Minibinder variants against an Enterobacteriaceae DNA-binding protein

The target was a DNA-binding protein from Enterobacteriaceae, or possibly one domain of it. Its site was largely helical, with hydrophobic side chains lying among charged ones.

Target sequence: MSKKKFSVENEDLSTVRTSLLNSNLVRKLIMEMSDEDFNQVKDNLEKAIEQRNELKDSLAIIKKYMDDAGVTAEDVYREFGKKLQTGRKNDSGESNKYRYEYNGQIMYWSGQGRRPSVIAEAIKAGGSLDDFLISQGTSSSCSDYE

Starting 90-residue minibinder: SMSPDATRAIESLGYIATAFALIVKKSVAQGTVTRKKLEDHLKFTNFGIRMTKKELQEAIDNGMKEAERLFRMILSKFKKTRKKILDLMQ

Folding the sequences together gives this model.
């Protein structure tokens, strides 16, 4: 089921775009669709167009308020890139990030270098490294006012 | 694992979430916060939450663990900014 959602490639998107720009092909497709399929395609397009317009409006508003507050795109990229960069080294290498128990003792690990065998075995058994975080960032604190 | 589509969404939504967090923080420090600005910020932060929830659900449905983790982080960032905005509007 979900396998089809991973099959959309840049090549596939380009092919669909080219086909949709052909008015005769689009007319033939629309005239051959069942009413059920046509209604679904119409609904899909309306939702996608709405999302596109909302994104464009949001980007324009963001730029305005960035200028007003004196926030540059470089400030944003620097802040965002530091936290989501792949392979980015944890800046708190001097401070301990993880806490675990070994032989009845509380042990600490900075997250750098070789993983302690206690942590490695827990992950191997289906656990997660996040289970050992000292400042546990749990998703339960993400309650939504929506 | 992450698809090219998920990567682009993470970069876009991450940028937006970070930008609004910095805007609110800096406006408070400068004393330039107005109710009109807060209302606009709330509107677009709510949009960011809605879009990030859609991307998160898609990542969950497709088993993309790395994308799921990053969208959860972005969602948390939007929600923290929303809470800050609501507190300032009191």
């Amino acid at each position: 089921m979900s396998k089809k959602k991973f099959s959309v490639e840049n090549e596939d998107l380009s092919t669909v775009r080219t086909s949709l720009l052909n008015s005769n092909l689009v007319r033939k497709l629309i005239m051959e669709m069942s009413d059920e399929d046509f209604n679904q395609v119409k609904d899909n397009l309306e939702k996608a167009i709405e999302q596109r317009n909302e994104l464009k409006d949001s980007l324009a508003i963001i730029k305005k308020y960035m200028d007003d507050a004196g926030v540059t795109a470089e400030d944003v990229y620097r802040e965002f890139g530091k936290k989501l960069q792949t392979g980015r080294k944890n800046d708190s290498g001097e401070s301990n990030k993880y806490r675990y128990e070994y032989n009845g003792q509380i042990m600490y690990w900075s997250g750098q270098g070789r993983r302690p065998s206690v942590i490695a075995e827990a992950i191997k058994a289906g656990g997660s490294l996040d289970d050992f975080l000292i400042s546990q960032g749990t998703s339960s604190s993400c309650s939504d006012y929506e | 694992s992450m698809s090219p589509d998920a990567t682009r969404a993470i970069e876009s939504l991450g940028y937006i979430a970070t930008a609004f967090a910095l805007i609110v923080k800096k406006s408070v420090a400068q004393g330039t916060v107005t109710r009109k600005k807060l209302e606009d910020h709330l509107k677009f932060t709510n949009f960011g939450i809605r879009m990030t929830k859609k991307e998160l659900q898609e990542a969950i449905d497709n088993g993309m663990k790395e994308a799921e983790r990053l969208f959860r982080m972005i969602l948390s960032k939007f929600k923290k900014t929303r809470k800050k905005i609501l507190d300032l509007m009191q």

Nothing was measured at the bench; all structures and outcomes here are computed predictions. Initially, binder helix 1 lay against target I62, M66, V76 and F80, while helix 2 ran from target Q51 to Y65. Each variant was built on and compared with the template, the best design up to that point. Residues belong to the binder unless marked as target.

The first variant evaluated was H41->L with N62->D. It was predicted to bind more strongly than the start and became the template. On helix 2, leucine took over histidine's contact with target Y65, plausibly giving the ring a more hydrophobic partner. Position 62 went from grazing target K5 to grazing target S2 and K4. The pose also shifted, and neither mutation was isolated.

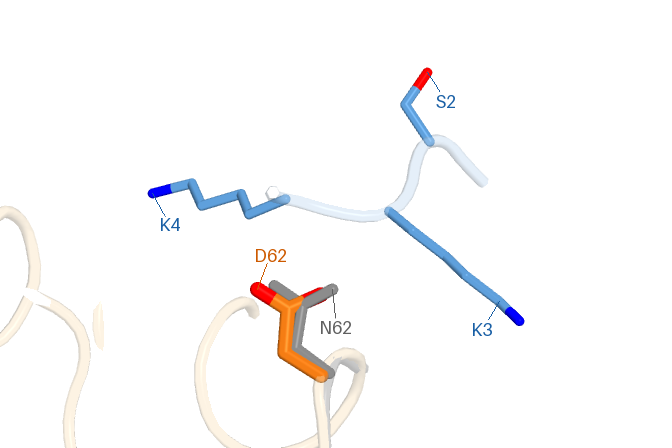
N62->D near target S2, K3 and K4, with the old binder laid onto the new pose (old side chain gray, new orange, target blue). These views use one predicted model apiece and draw its polar contacts as dashes; the text follows the consensus of the predictions, so the two can differ.

For the I16->Q, F44->A, K54->Q variant, predicted affinity improved, and all three mutations were kept. Q16 on helix 1 still met target L59 and I62, and Q54 remained marginal beside target Q51. A44 kept target S58 and I61 but lost target D57. Removing the ring may have let helix 2 settle as the pose shifted, though the mutations were not separated.

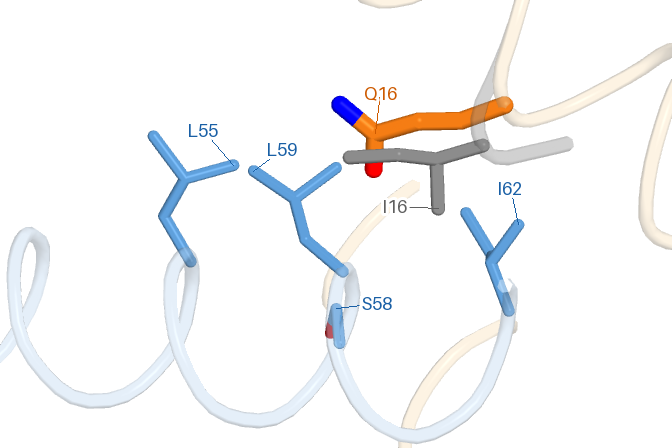
I16->Q beside target L55, S58, L59 and I62.

With F20->L and K77->M in place, modelled binding rose, giving a new template. L20 retained target I62, which I23 now also reached. On helix 3, K77 had sat near the like charge of target K83, whereas methionine rested against that lysine, and I74 gained target F80. Relief of repulsion and closer packing were both plausible causes.

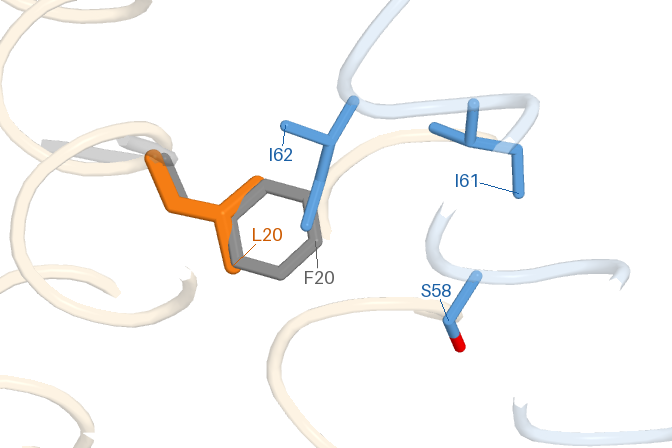
F20->L beside target S58, I61 and I62.

For the binder carrying R8->L and I10->F, predicted association was on par with the template, which was retained. L8 gave up arginine's hydrogen bond to target N10. F10 lay against target F80 and L84, where isoleucine had only brushed the former, but I74 lost target F80. Gains and losses may have cancelled.

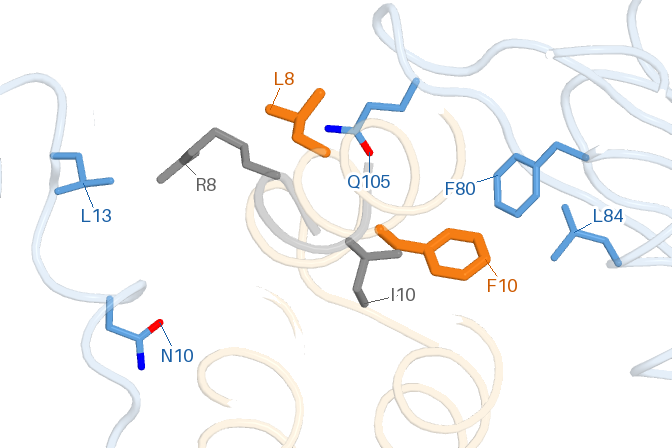
I10->F and R8->L with target N10, L13, F80 and L84.

The entry for K37->S and D40->W was neutral for predicted binding and was not adopted. Serine still touched target Y65. Tryptophan covered target I61 and Y65 as aspartate had, but without the hydrogen bond to the tyrosine, suggesting that this bond was replaceable.

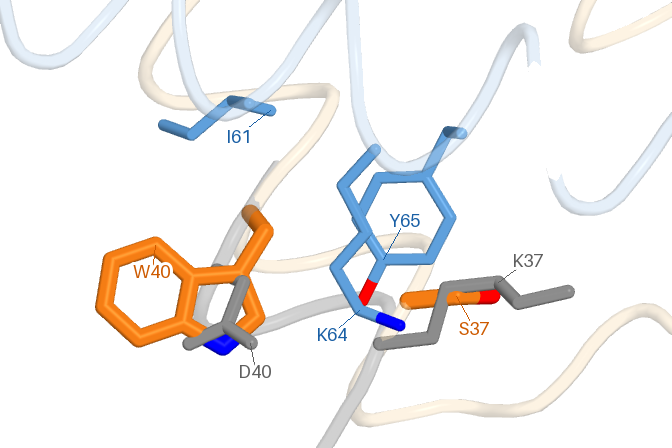
D40->W and K37->S with target I61, K64 and Y65.

In the L20->V, D40->L variant, computed binding was about as strong as in the template, which stayed. Valine kept target I62, and L40 kept target I61 and Y65, again without the hydrogen bond. The pose moved and A44 lost target I61, at no evident net cost.

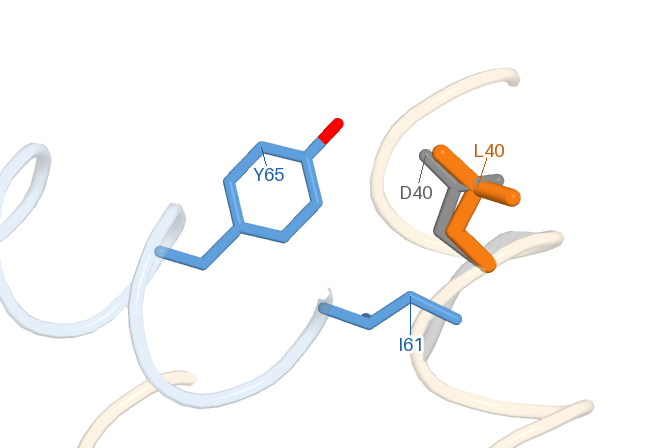
D40->L near target I61 and Y65, with the old binder laid onto the new pose.

T18->R, K36->Y and K37->Y were evaluated together. This binder was predicted to bind more weakly than the template and was dropped. On helix 1, T18 had nestled among target V76, E79 and F80; arginine kept only the valine. The pose shifted and I74 lost target F80. Both tyrosines met target Y65 much as the lysines had, so a poor fit of the long, charged arginine was a likely but unproven cause.

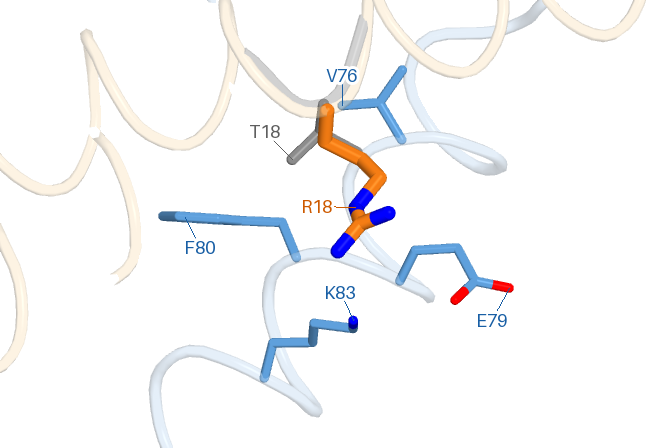
T18->R near target V76, E79, F80 and K83, with the old binder laid onto the new pose.

For the Y15->M, M51->V variant, predicted affinity held steady, and the template was unchanged. M15 kept target V76 and Y77 and traded target M66 and A73 for target F80, apparently an even exchange of hydrophobic surface. V51 still reached target Q51.

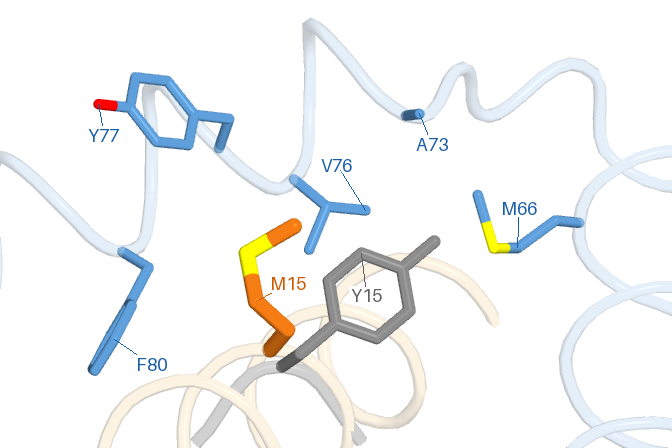
Y15->M among target M66, A73, V76, Y77 and F80.

With K26->R, K37->G and D62->Y in place, modelled binding stayed level, and none was kept. Arginine retained target V71 and added a salt bridge to target D75 and a hydrogen bond to the target G70 backbone. Position 62, previously free, met target S2 and F6, while G37 nearly lost target Y65. The added contacts brought no net benefit.

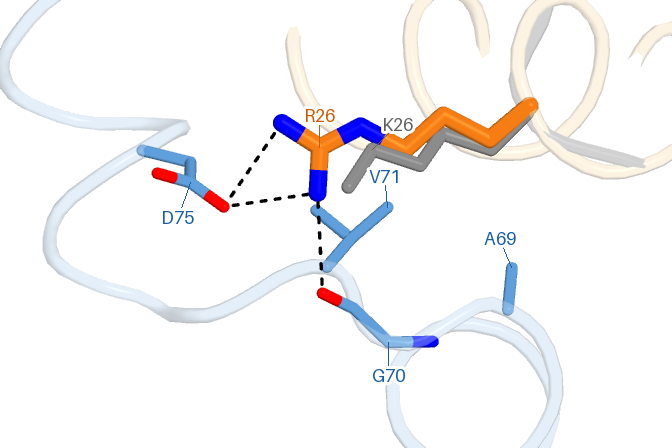
K26->R near target G70, V71 and D75, with the old binder laid onto the new pose.

For the binder carrying A19->M, I23->Y and F47->Y, predicted association was strongly disfavored relative to the template, and the variant was discarded. No reliable pose emerged, so new contacts could not be read. In the template, A19 faced target M66 and V76, I23 faced target I62, Y65 and M66, and F47 faced target E54, L55 and S58. Larger side chains may have overfilled the hydrophobic center, but no single mutation could be blamed.

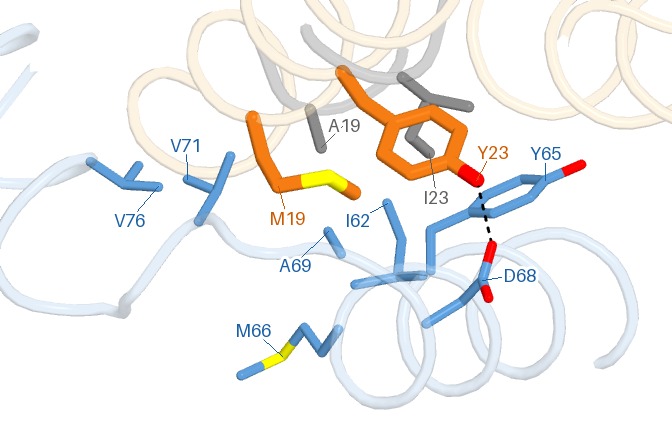
I23->Y and A19->M with target I62, Y65, M66 and V76.

The entry for L20->P, L41->W and K43->I had a neutral predicted effect, leaving the template as it was. P20 kept target I62, W41 kept target Y65, and I43 engaged target I61, which lysine had only skimmed. Proline usually strains a helix, and the contacts did not explain its tolerance here.

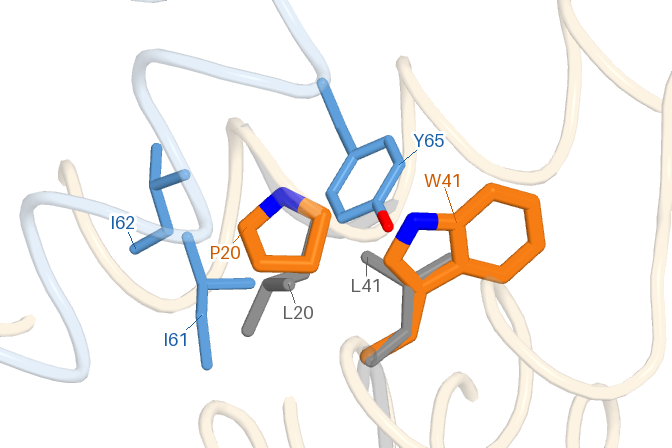
L41->W and L20->P with target I61, I62 and Y65.

In the K43->S, R50->E, M51->S variant, binding was expected to match the template, which was kept. Position 43 remained peripheral, E50 lost the salt bridge to target E54, and S51 let go of target Q51. This stretch of helix 2 therefore seemed to contribute little.

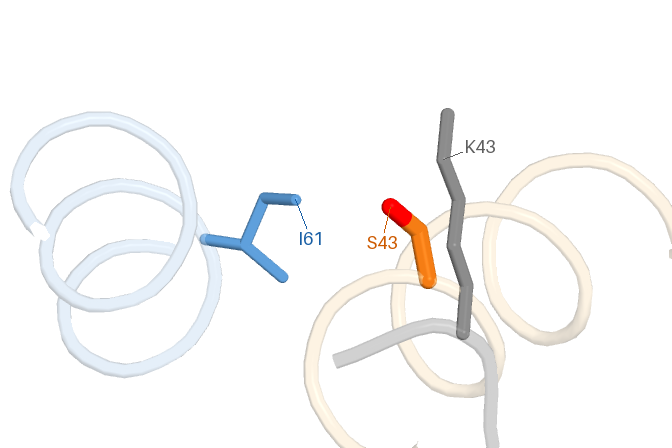
K43->S beside target I61.

Next evaluated were Q16->I, A44->I and D62->E. This binder was predicted to bind as strongly as the template and was not carried forward. The restored I16 met target L59 and I62 just as glutamine had, I44 added target I62, and E62 stayed free. Position 44 evidently had room for more than alanine.

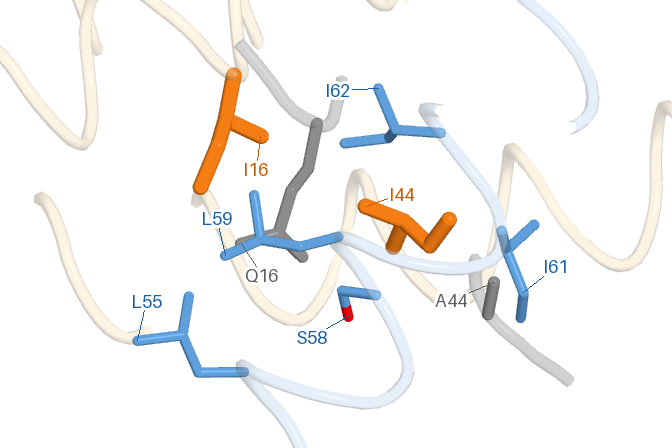
Q16->I and A44->I with target S58, L59, I61 and I62.

For the S3->A, A44->S variant, computed affinity was essentially unchanged, and the template stood. Loop position 3 made no lasting contact either way. S44 lost target I61 but hydrogen-bonded to the side chain and backbone of target S58, perhaps just repaying the cost of taking its hydroxyl out of water.

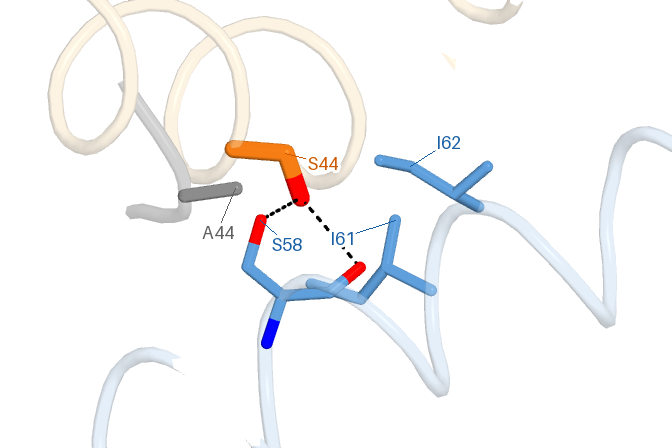
A44->S beside target S58, I61 and I62.

With T18->I and S76->E in place, predicted binding stayed level, and neither was adopted. Despite a shifted pose, isoleucine preserved threonine's contacts with target V76, E79 and F80 and added target K83, consistent with a branched side chain suiting this spot. Position 76 on helix 3 stayed off the interface.

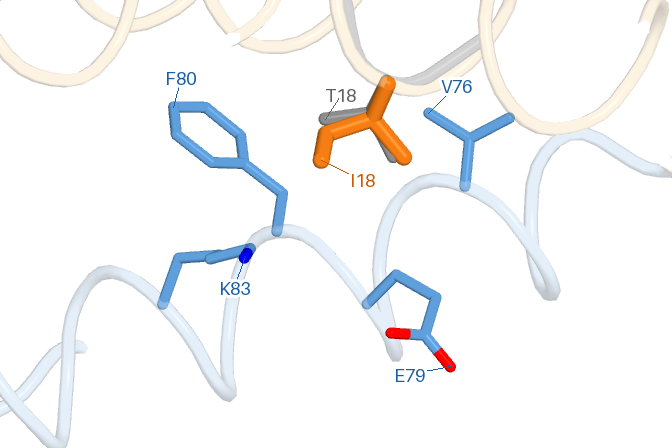
T18->I near target V76, E79, F80 and K83, with the old binder laid onto the new pose.

For the binder carrying K43->M and R50->H, modelled association was comparable to the template, which remained. Methionine, like lysine, only grazed target I61. Histidine gave up the salt bridge to target E54, again without apparent penalty, while Q54 gained a hydrogen bond to target Q51.

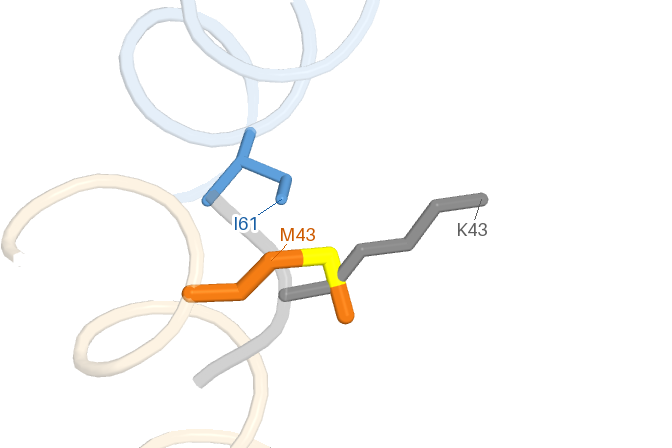
K43->M beside target I61.

The entry for Y15->A, Q30->K and F47->V was neutral for computed binding and was set aside. Alanine shed nearly all of tyrosine's packing against target M66, A73, V76 and Y77. K30 preserved the hydrogen bond to the target A69 backbone, and V47 lost target L55, which M51 picked up. The contacts did not explain why losing the tyrosine cost so little.

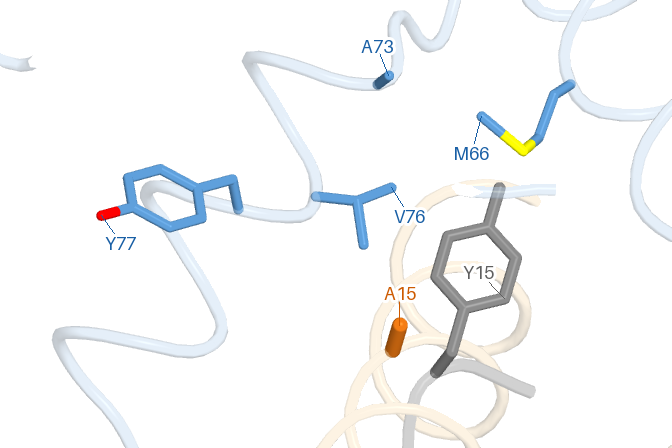
Y15->A among target M66, A73, V76 and Y77.

In the D40->L, F47->S variant, predicted binding was about as strong as in the template, so neither was kept. L40 held target I61 and Y65 without the hydrogen bond. S47 lost target L55 and S58 but hydrogen-bonded to target E54, and M51 again moved onto target L55, possibly compensating for the missing ring.

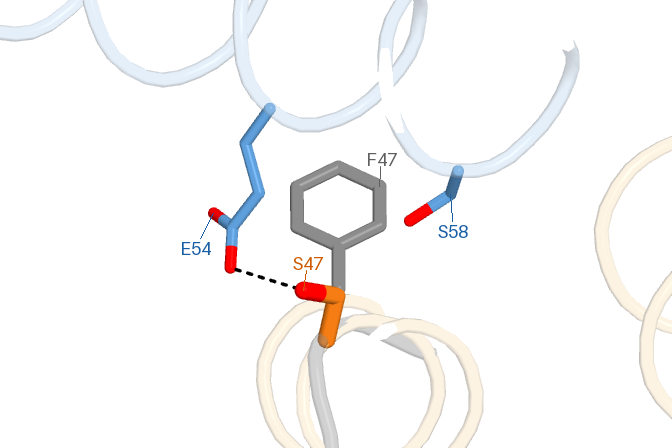
F47->S near target E54 and S58, with the old binder laid onto the new pose.

The best design overall was the third variant, carrying I16->Q, F20->L, H41->L, F44->A, K54->Q, N62->D and K77->M. It was predicted to bind far better than the start, with a confidently modelled interface.

Final sequence: SMSPDATRAIESLGYQATALALIVKKSVAQGTVTRKKLEDLLKATNFGIRMTKQELQEAIDDGMKEAERLFRMILSMFKKTRKKILDLMQ

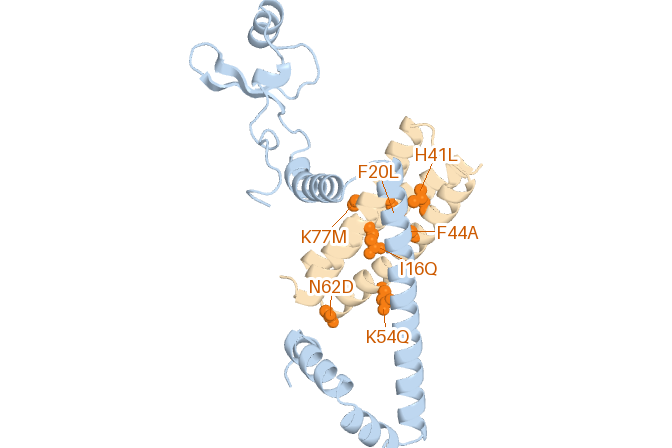
The final complex, with the target pale blue, the binder pale orange and side chains that differ from the start as orange spheres.

Taken together, the predictions favored a compact, mostly hydrophobic helix 1 face, with T18, A19, L20, L22 and I23 covering target I62, M66, V71, V76 and F80. Threonine or isoleucine suited position 18. On helix 2, they favored leucine or tryptophan at 41 against target Y65, and alanine, serine or isoleucine at 44 by target S58. On helix 3, they favored uncharged methionine at 77 beside target K83. All these preferences were inferred from grouped mutations.

Positions 15, 40, 47, 50 and 51 were permissive, and extra polar contacts at the rim brought no predicted gain. The changes to avoid, each with the same caveat, were arginine at 18, a positive charge facing target K83 and, above all, the combined enlargement of 19, 23 and 47.